# A minibinder against a CopY family repressor

The binder covered a largely helical surface on a CopY family transcriptional repressor from Pseudomonadota. Leucine, methionine, valine and phenylalanine made much of this surface nonpolar, with charged side chains among them.

Target sequence: MLELAVLEGLWGHGGRDAKSVHAEIGVRRGISLNTVQSTLERLFRKGLLRREKVSHAYLYSPALQRKELMERLIGDVVETFSDGRPEPMLAAFVDLAARVDEENLARLERLLAERRAQGAEDAP

Starting minibinder, 66 residues: SAEEFERLMLRLLMNSDDIDVVVASYAEMRRVARESGDDALLDALFIASGFYFLFRRAAEERRRRQ

In silico complex, binder last:
Amino acid sequence: MLELAVLEGLWGHGGRDAKSVHAEIGVRRGISLNTVQSTLERLFRKGLLRREKVSHAYLYSPALQRKELMERLIGDVVETFSDGRPEPMLAAFVDLAARVDEENLARLERLLAERRAQGAEDAP
Amino acid sequence: SAEEFERLMLRLLMNSDDIDVVVASYAEMRRVARESGDDALLDALFIASGFYFLFRRAAEERRRRQ
């Protein structure tokens, strides 16, 4: 919960220091500056933030935008629930689609087509 | 709004082992998508339901094994 709130406070901004993040998010939540600093450090170690030392403080900025974080988290879920085999995850999505009306199968087909087109456009 | 839905999806994915957060986040996502009437959000809700189902099953299995 705090990790996502901190990321939300950083997306769309230039780099921000811990004091600025604490003022926006931590004070309202009753959270200490030390807790905000440790949260920023944890996010940096996870590769979700970048930081730059400027004068006497770090400025933190997102290493990932929301879409990229979404993709990473989905990948983490797939890895966690696949246990080296993707079939349980795939079976859940197929089962959901198969239980449902024609509209949901059309949604699945359209989403797959959009993903293929998106992947081709995002290739370097 | 699409931004609100995206925030809720991130919350769901980042808290997959906390069943109370999972249930609450999915309920809010359903509300946002259905009130919008936006087909793109309804598509996203369909995807989110797959994750919600998986996370809820995992939590139930952990509870039964304790």

All structures and binding effects described here were computed rather than measured.

Binder helix 1 lay against the target's N-terminal residues and the stretch from Arg66 to Ile74, while helix 3 reached from target Ile74 to Arg110. Each trial made one replacement in the working design, meaning the best design up to that point.

## Helix 3 and the start of helix 1

Trial 1 changed binder Phe53 to Gly in helix 3, where the ring had no lasting contact with the target. The computed effect was positive for binding, and Gly53 entered the working design. It only grazed target Leu96, but binder Arg57 now packed there, and binder Tyr26 and Ser49 reached target Val100. Removing the ring probably let these neighbors settle closer.

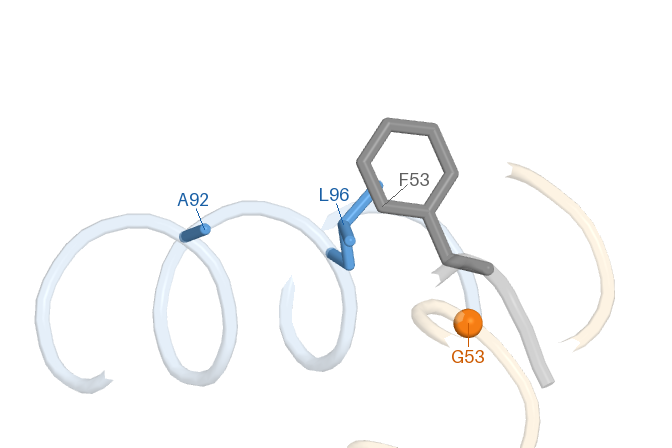
Phe53 to Gly, with the old side chain in gray, the new residue in orange, and target Ala92 and Leu96 in blue. Dashes in these pictures mark polar contacts in a single prediction; only those that persist from model to model count as bonds in the text.

Trial 2 changed binder Asp39 to Glu, at a helix 3 position that brushed target Arg107. Modelled binding moved neither up nor down, so Asp39 stayed. The longer glutamate formed a salt bridge with Arg107, perhaps offset by the cost of ordering a flexible chain.

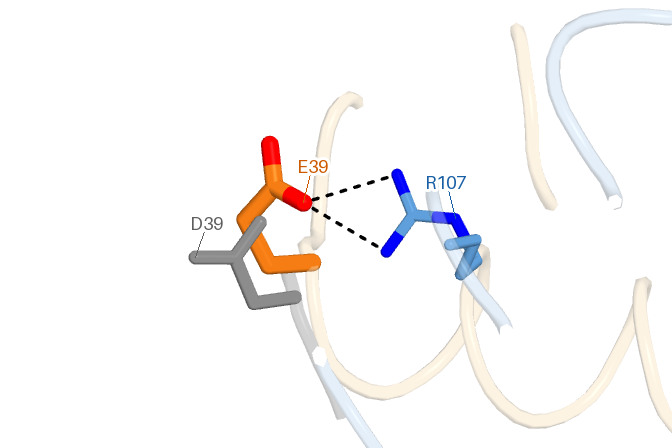
Asp39 to Glu, with target Arg107.

Trial 3 changed binder Glu6 to Tyr in helix 1, where the glutamate lay against target Arg66. The variant was predicted to bind far less favorably than the working design. No reliable arrangement of the complex emerged, but losing a negative charge beside the arginine was a plausible cause.

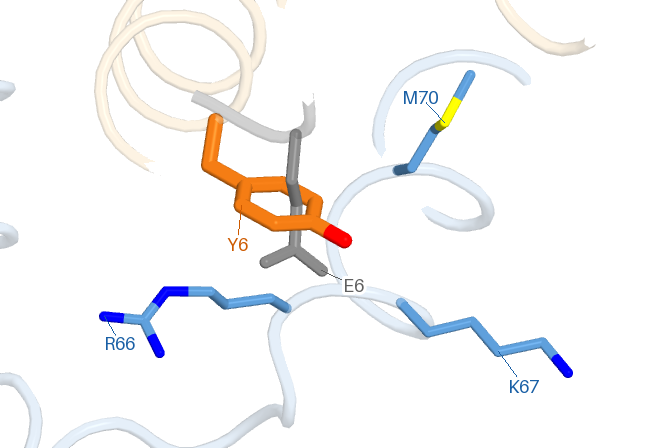
Glu6 to Tyr, with target Arg66, Lys67 and Met70.

## Around target Phe81 and Phe93

Trial 4 changed binder Gly50 to Pro, midway along helix 3, where glycine lightly touched target Phe93 and Ala97. Predicted affinity decreased. Pro50 and binder Phe46 now packed against Phe93, but binder Phe51 lost that contact, Phe55 lost target Phe81, and Arg57 lost target Leu96. Added bulk probably shifted the helix, which proline could also have distorted.

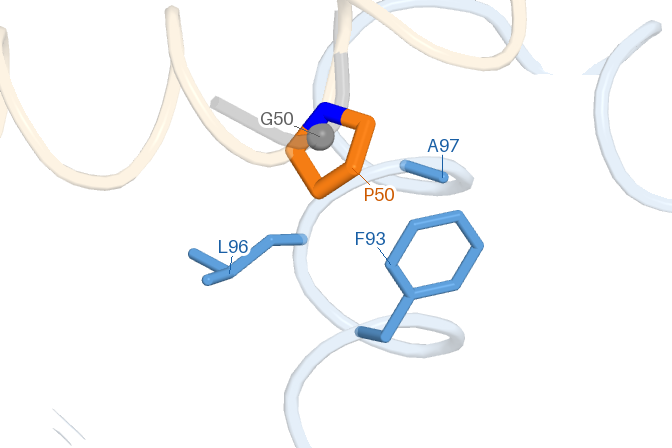
Gly50 to Pro, with target Phe93, Leu96 and Ala97.

Trial 5 changed binder Ala58 to Ser, late in helix 3, where the methyl group rested on target Phe81. The replacement badly hurt computed binding and left the binder's placement uncertain. A polar hydroxyl may have been a poor match for this snug, nonpolar contact.

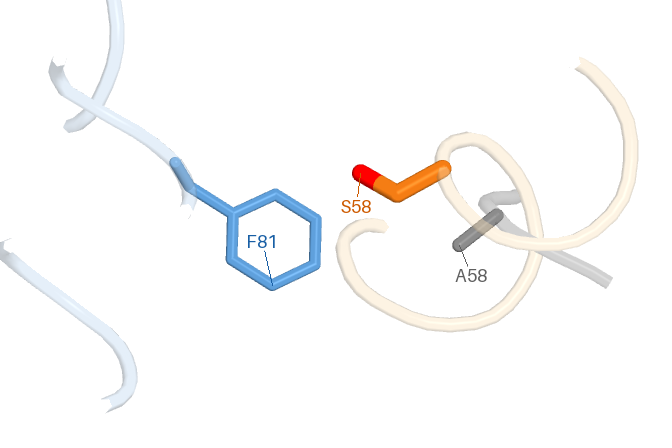
Ala58 to Ser, overlaid on the earlier design's pose, with target Phe81.

Trial 6 changed binder Ile47 to Met in helix 3, where isoleucine just reached target Phe93. The variant was predicted to be an equally good binder and was not kept. Methionine packed more fully against Phe93 and binder Leu42 met target Arg107, but binder Arg57 left target Leu96, so gains and losses may have cancelled.

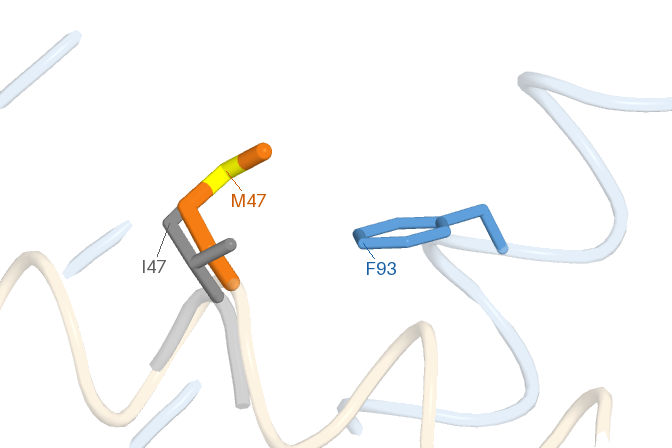
Ile47 to Met, with target Phe93.

## Contacts from helices 1 and 2

Trial 7 changed binder Tyr26 to Met in helix 2, where tyrosine leaned on target Val100. The computed effect was strongly negative for binding, with no dependable model of the complex. A flexible methionine perhaps could not supply the support of a rigid aromatic ring.

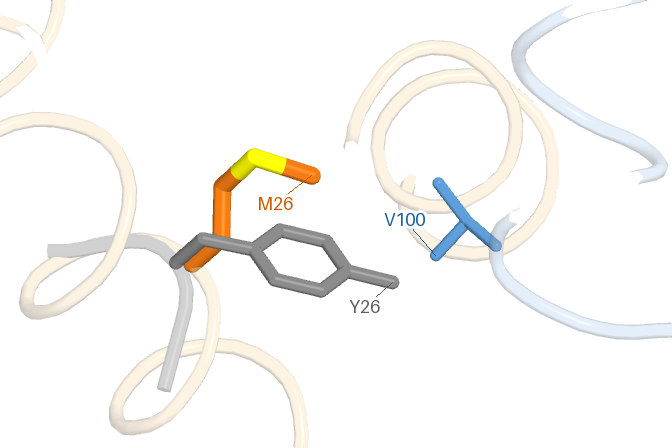
Tyr26 to Met, overlaid on the earlier design's pose, with target Val100.

Trial 8 changed binder Glu6 to Gly, removing the side chain that met target Arg66. Modelled binding moved sharply downward, and the binder could not be placed reliably. Since both tyrosine and glycine fared badly, the glutamate's charge and reach probably mattered.

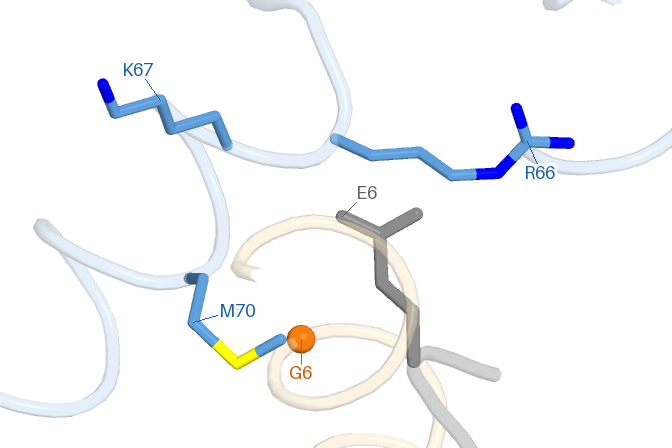
Glu6 to Gly, overlaid on the earlier design's pose, with target Arg66, Lys67 and Met70.

Trial 9 changed binder Asn15 to Phe at the end of helix 1, where asparagine hydrogen-bonded to the backbone of target Met1. The variant was expected to bind about as favorably as the working design, which kept Asn15. The ring packed against target Met1 and Leu4, while binder Leu13 gained target Ile74 and binder Met14 lost target Leu73. Trading a hydrogen bond for packing apparently came out even.

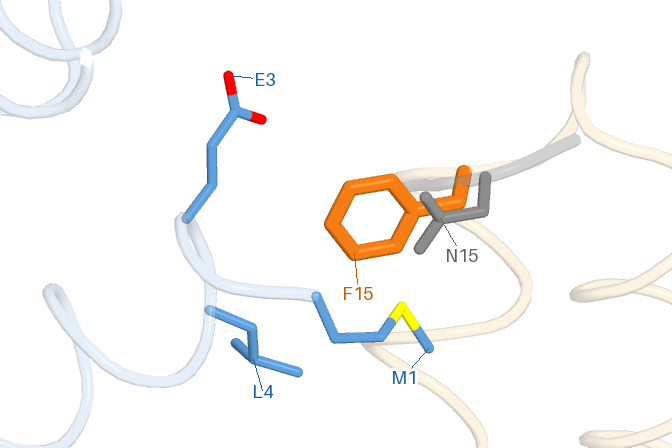
Asn15 to Phe, with target Met1, Glu3 and Leu4.

## Along the binding face of helix 3

Trial 10 changed binder Phe46 to Ala, where the ring sat among target Ala97, Asn104, Arg107, Leu108 and Leu111. Predicted affinity increased greatly, and Ala46 joined Gly53 in the working design. Alanine still touched Asn104, Arg107 and Leu108, and binder Leu42 now packed against Arg107. Despite its broad contacts, the ring had probably held the helices too far apart.

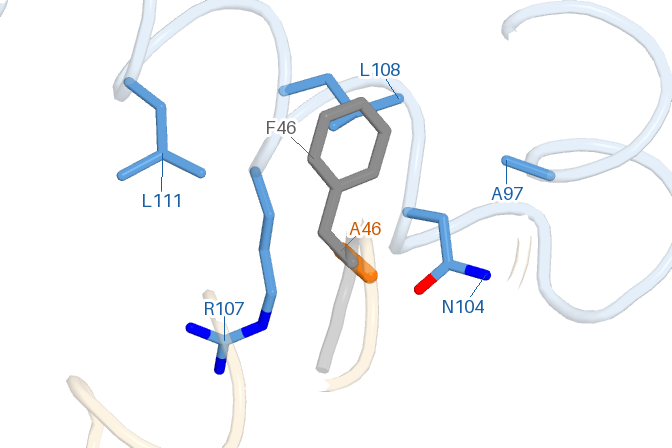
Phe46 to Ala, with target Ala97, Asn104, Arg107, Leu108 and Leu111.

Trial 11 changed binder Asp43 to Glu, where aspartate formed salt bridges with target Arg107 and Arg110 and touched Leu111. This neither helped nor hurt computed binding, and Asp43 remained. Glutamate kept the Leu111 contact but lost the bridges and approached the like charge of target Glu114. The contacts did not explain why this cost so little.

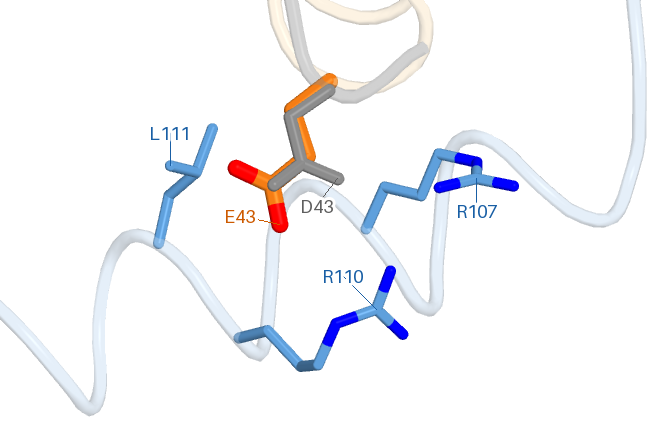
Asp43 to Glu, with target Arg107, Arg110 and Leu111.

Trial 12 changed binder Gly50 to Gln, where glycine skimmed target Phe93 and Ala97. The variant was predicted to be a much weaker binder, and its position on the target was unresolved. Together with the proline result, this suggested little room for a side chain.

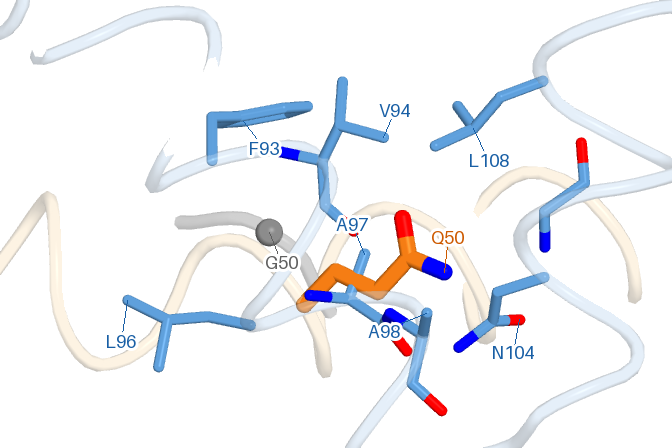
Gly50 to Gln, overlaid on the earlier design's pose, with target residues including Phe93, Leu96 and Ala97.

Trial 13 changed binder Ala58 to Leu, enlarging the side chain that met target Phe81. The computed effect was negative for binding. Leucine still contacted Phe81, and binder Leu13 gained target Met70, so no lost contact accounted for the decline. Given the serine result, the site seemed to prefer a residue both small and nonpolar.

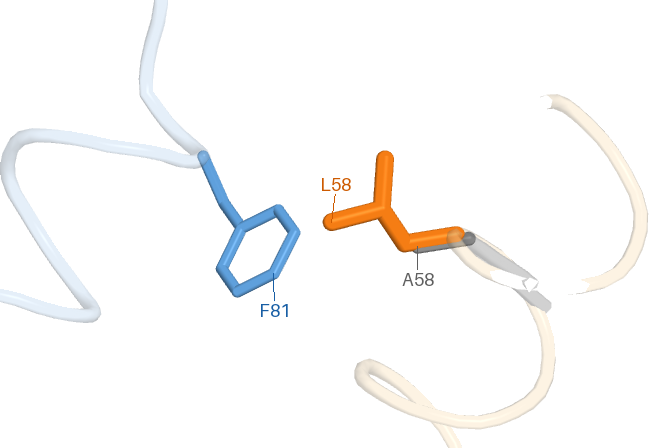
Ala58 to Leu, with target Phe81.

## The end of helix 1 and its loop

Trial 14 changed binder Ser16 to Arg, at a loop position with no persistent target contact. Modelled binding moved upward, and Arg16 was carried forward with Gly53 and Ala46. Arginine hydrogen-bonded to target Thr80, and binder Leu10 picked up packing against target Arg66. The long side chain probably spanned a gap that serine could not.

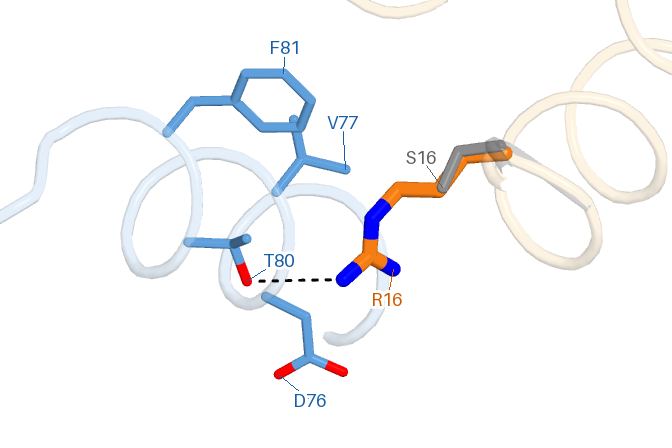
Ser16 to Arg, with target Asp76, Val77, Thr80 and Phe81.

Trial 15 changed binder Met14 to Leu, where methionine nestled among target Glu3, Leu4, Leu7 and Leu73. The variant was predicted to bind less favorably than the working design. Leucine lost Leu7 while keeping the rest, suggesting that its shorter, branched chain could not reach as deeply.

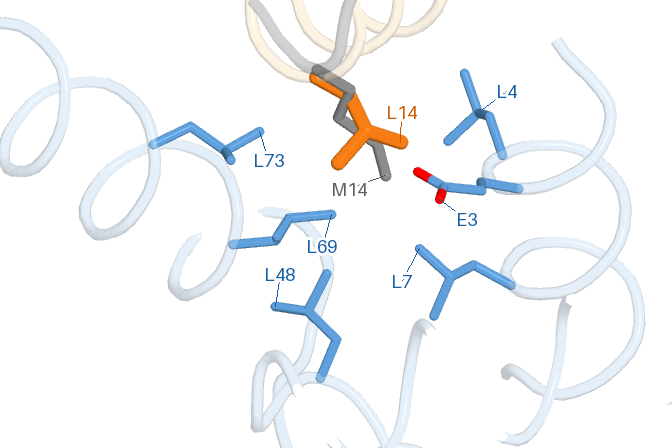
Met14 to Leu, with target residues including Glu3, Leu4, Leu7 and Leu73.

## Around target Asp101 and Arg107

Trial 16 changed binder Arg34 to Met in helix 2, where arginine formed a salt bridge with target Asp101. Predicted affinity held, and Arg34 was retained. Methionine made no stable target contact, so the bridge to this target loop probably contributed little.

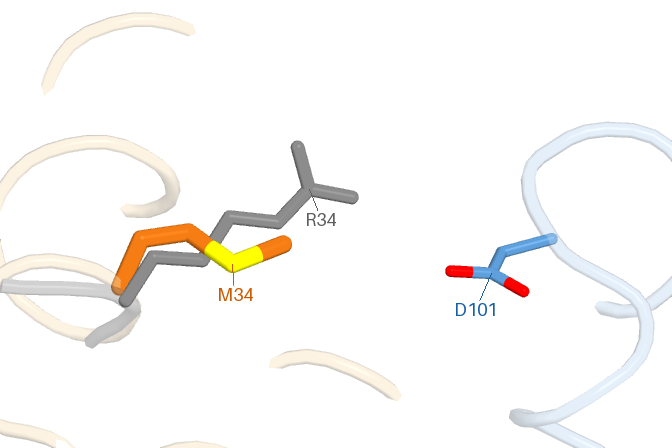
Arg34 to Met, with target Asp101.

Trial 17 changed binder Leu42 to Asp in helix 3, where leucine lay against target Arg107. The replacement severely hurt computed binding and yielded no trustworthy arrangement of the complex. Although aspartate offered an opposite charge, the position probably needed nonpolar packing along the arginine's carbon chain. Aspartate may also have destabilized the helix.

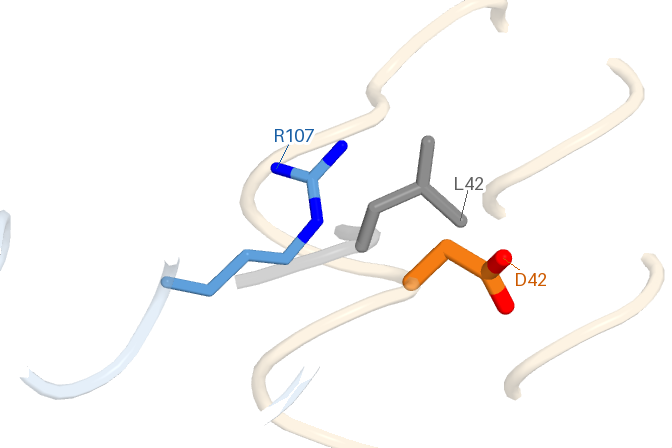
Leu42 to Asp, overlaid on the earlier design's pose, with target Arg107.

## The whole interface

The best design combined Ser16 to Arg, Phe46 to Ala and Phe53 to Gly. It was predicted to bind far better than the start, with a confidently modelled interface.

Final sequence: SAEEFERLMLRLLMNRDDIDVVVASYAEMRRVARESGDDALLDALAIASGFYGLFRRAAEERRRRQ

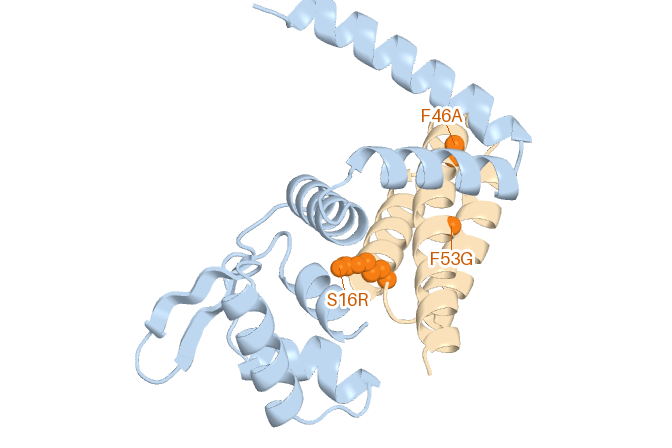
The final complex, with the target in pale blue, the binder in pale orange, and side chains differing from the start as orange spheres.

The predictions favored a nonpolar interface carried by binder helices 1 and 3. Binder Leu10 and Met14 covered the patch around target Leu4, with methionine preferred over leucine at position 14. Binder Phe51, Leu54 and Phe55 covered the region of target Val77, Phe81 and Phe93, although they, like Leu10, were never varied. Beside these large side chains, helix 3 did best with small ones: Ala46, Gly50, Gly53 and Ala58.

Around that core, the predictions favored acidic Glu6 beside target Arg66, long, polar Arg16 reaching target Thr80, aromatic Tyr26 on target Val100, and nonpolar Leu42 against target Arg107. Binder positions 15, 34, 39, 43 and 47 tolerated the replacements tried, even when salt bridges came or went. The changes to avoid, by these predictions, were bulk at the small positions of helix 3, polarity at 42 or 58, and loss of the acid at 6 or the ring at 26.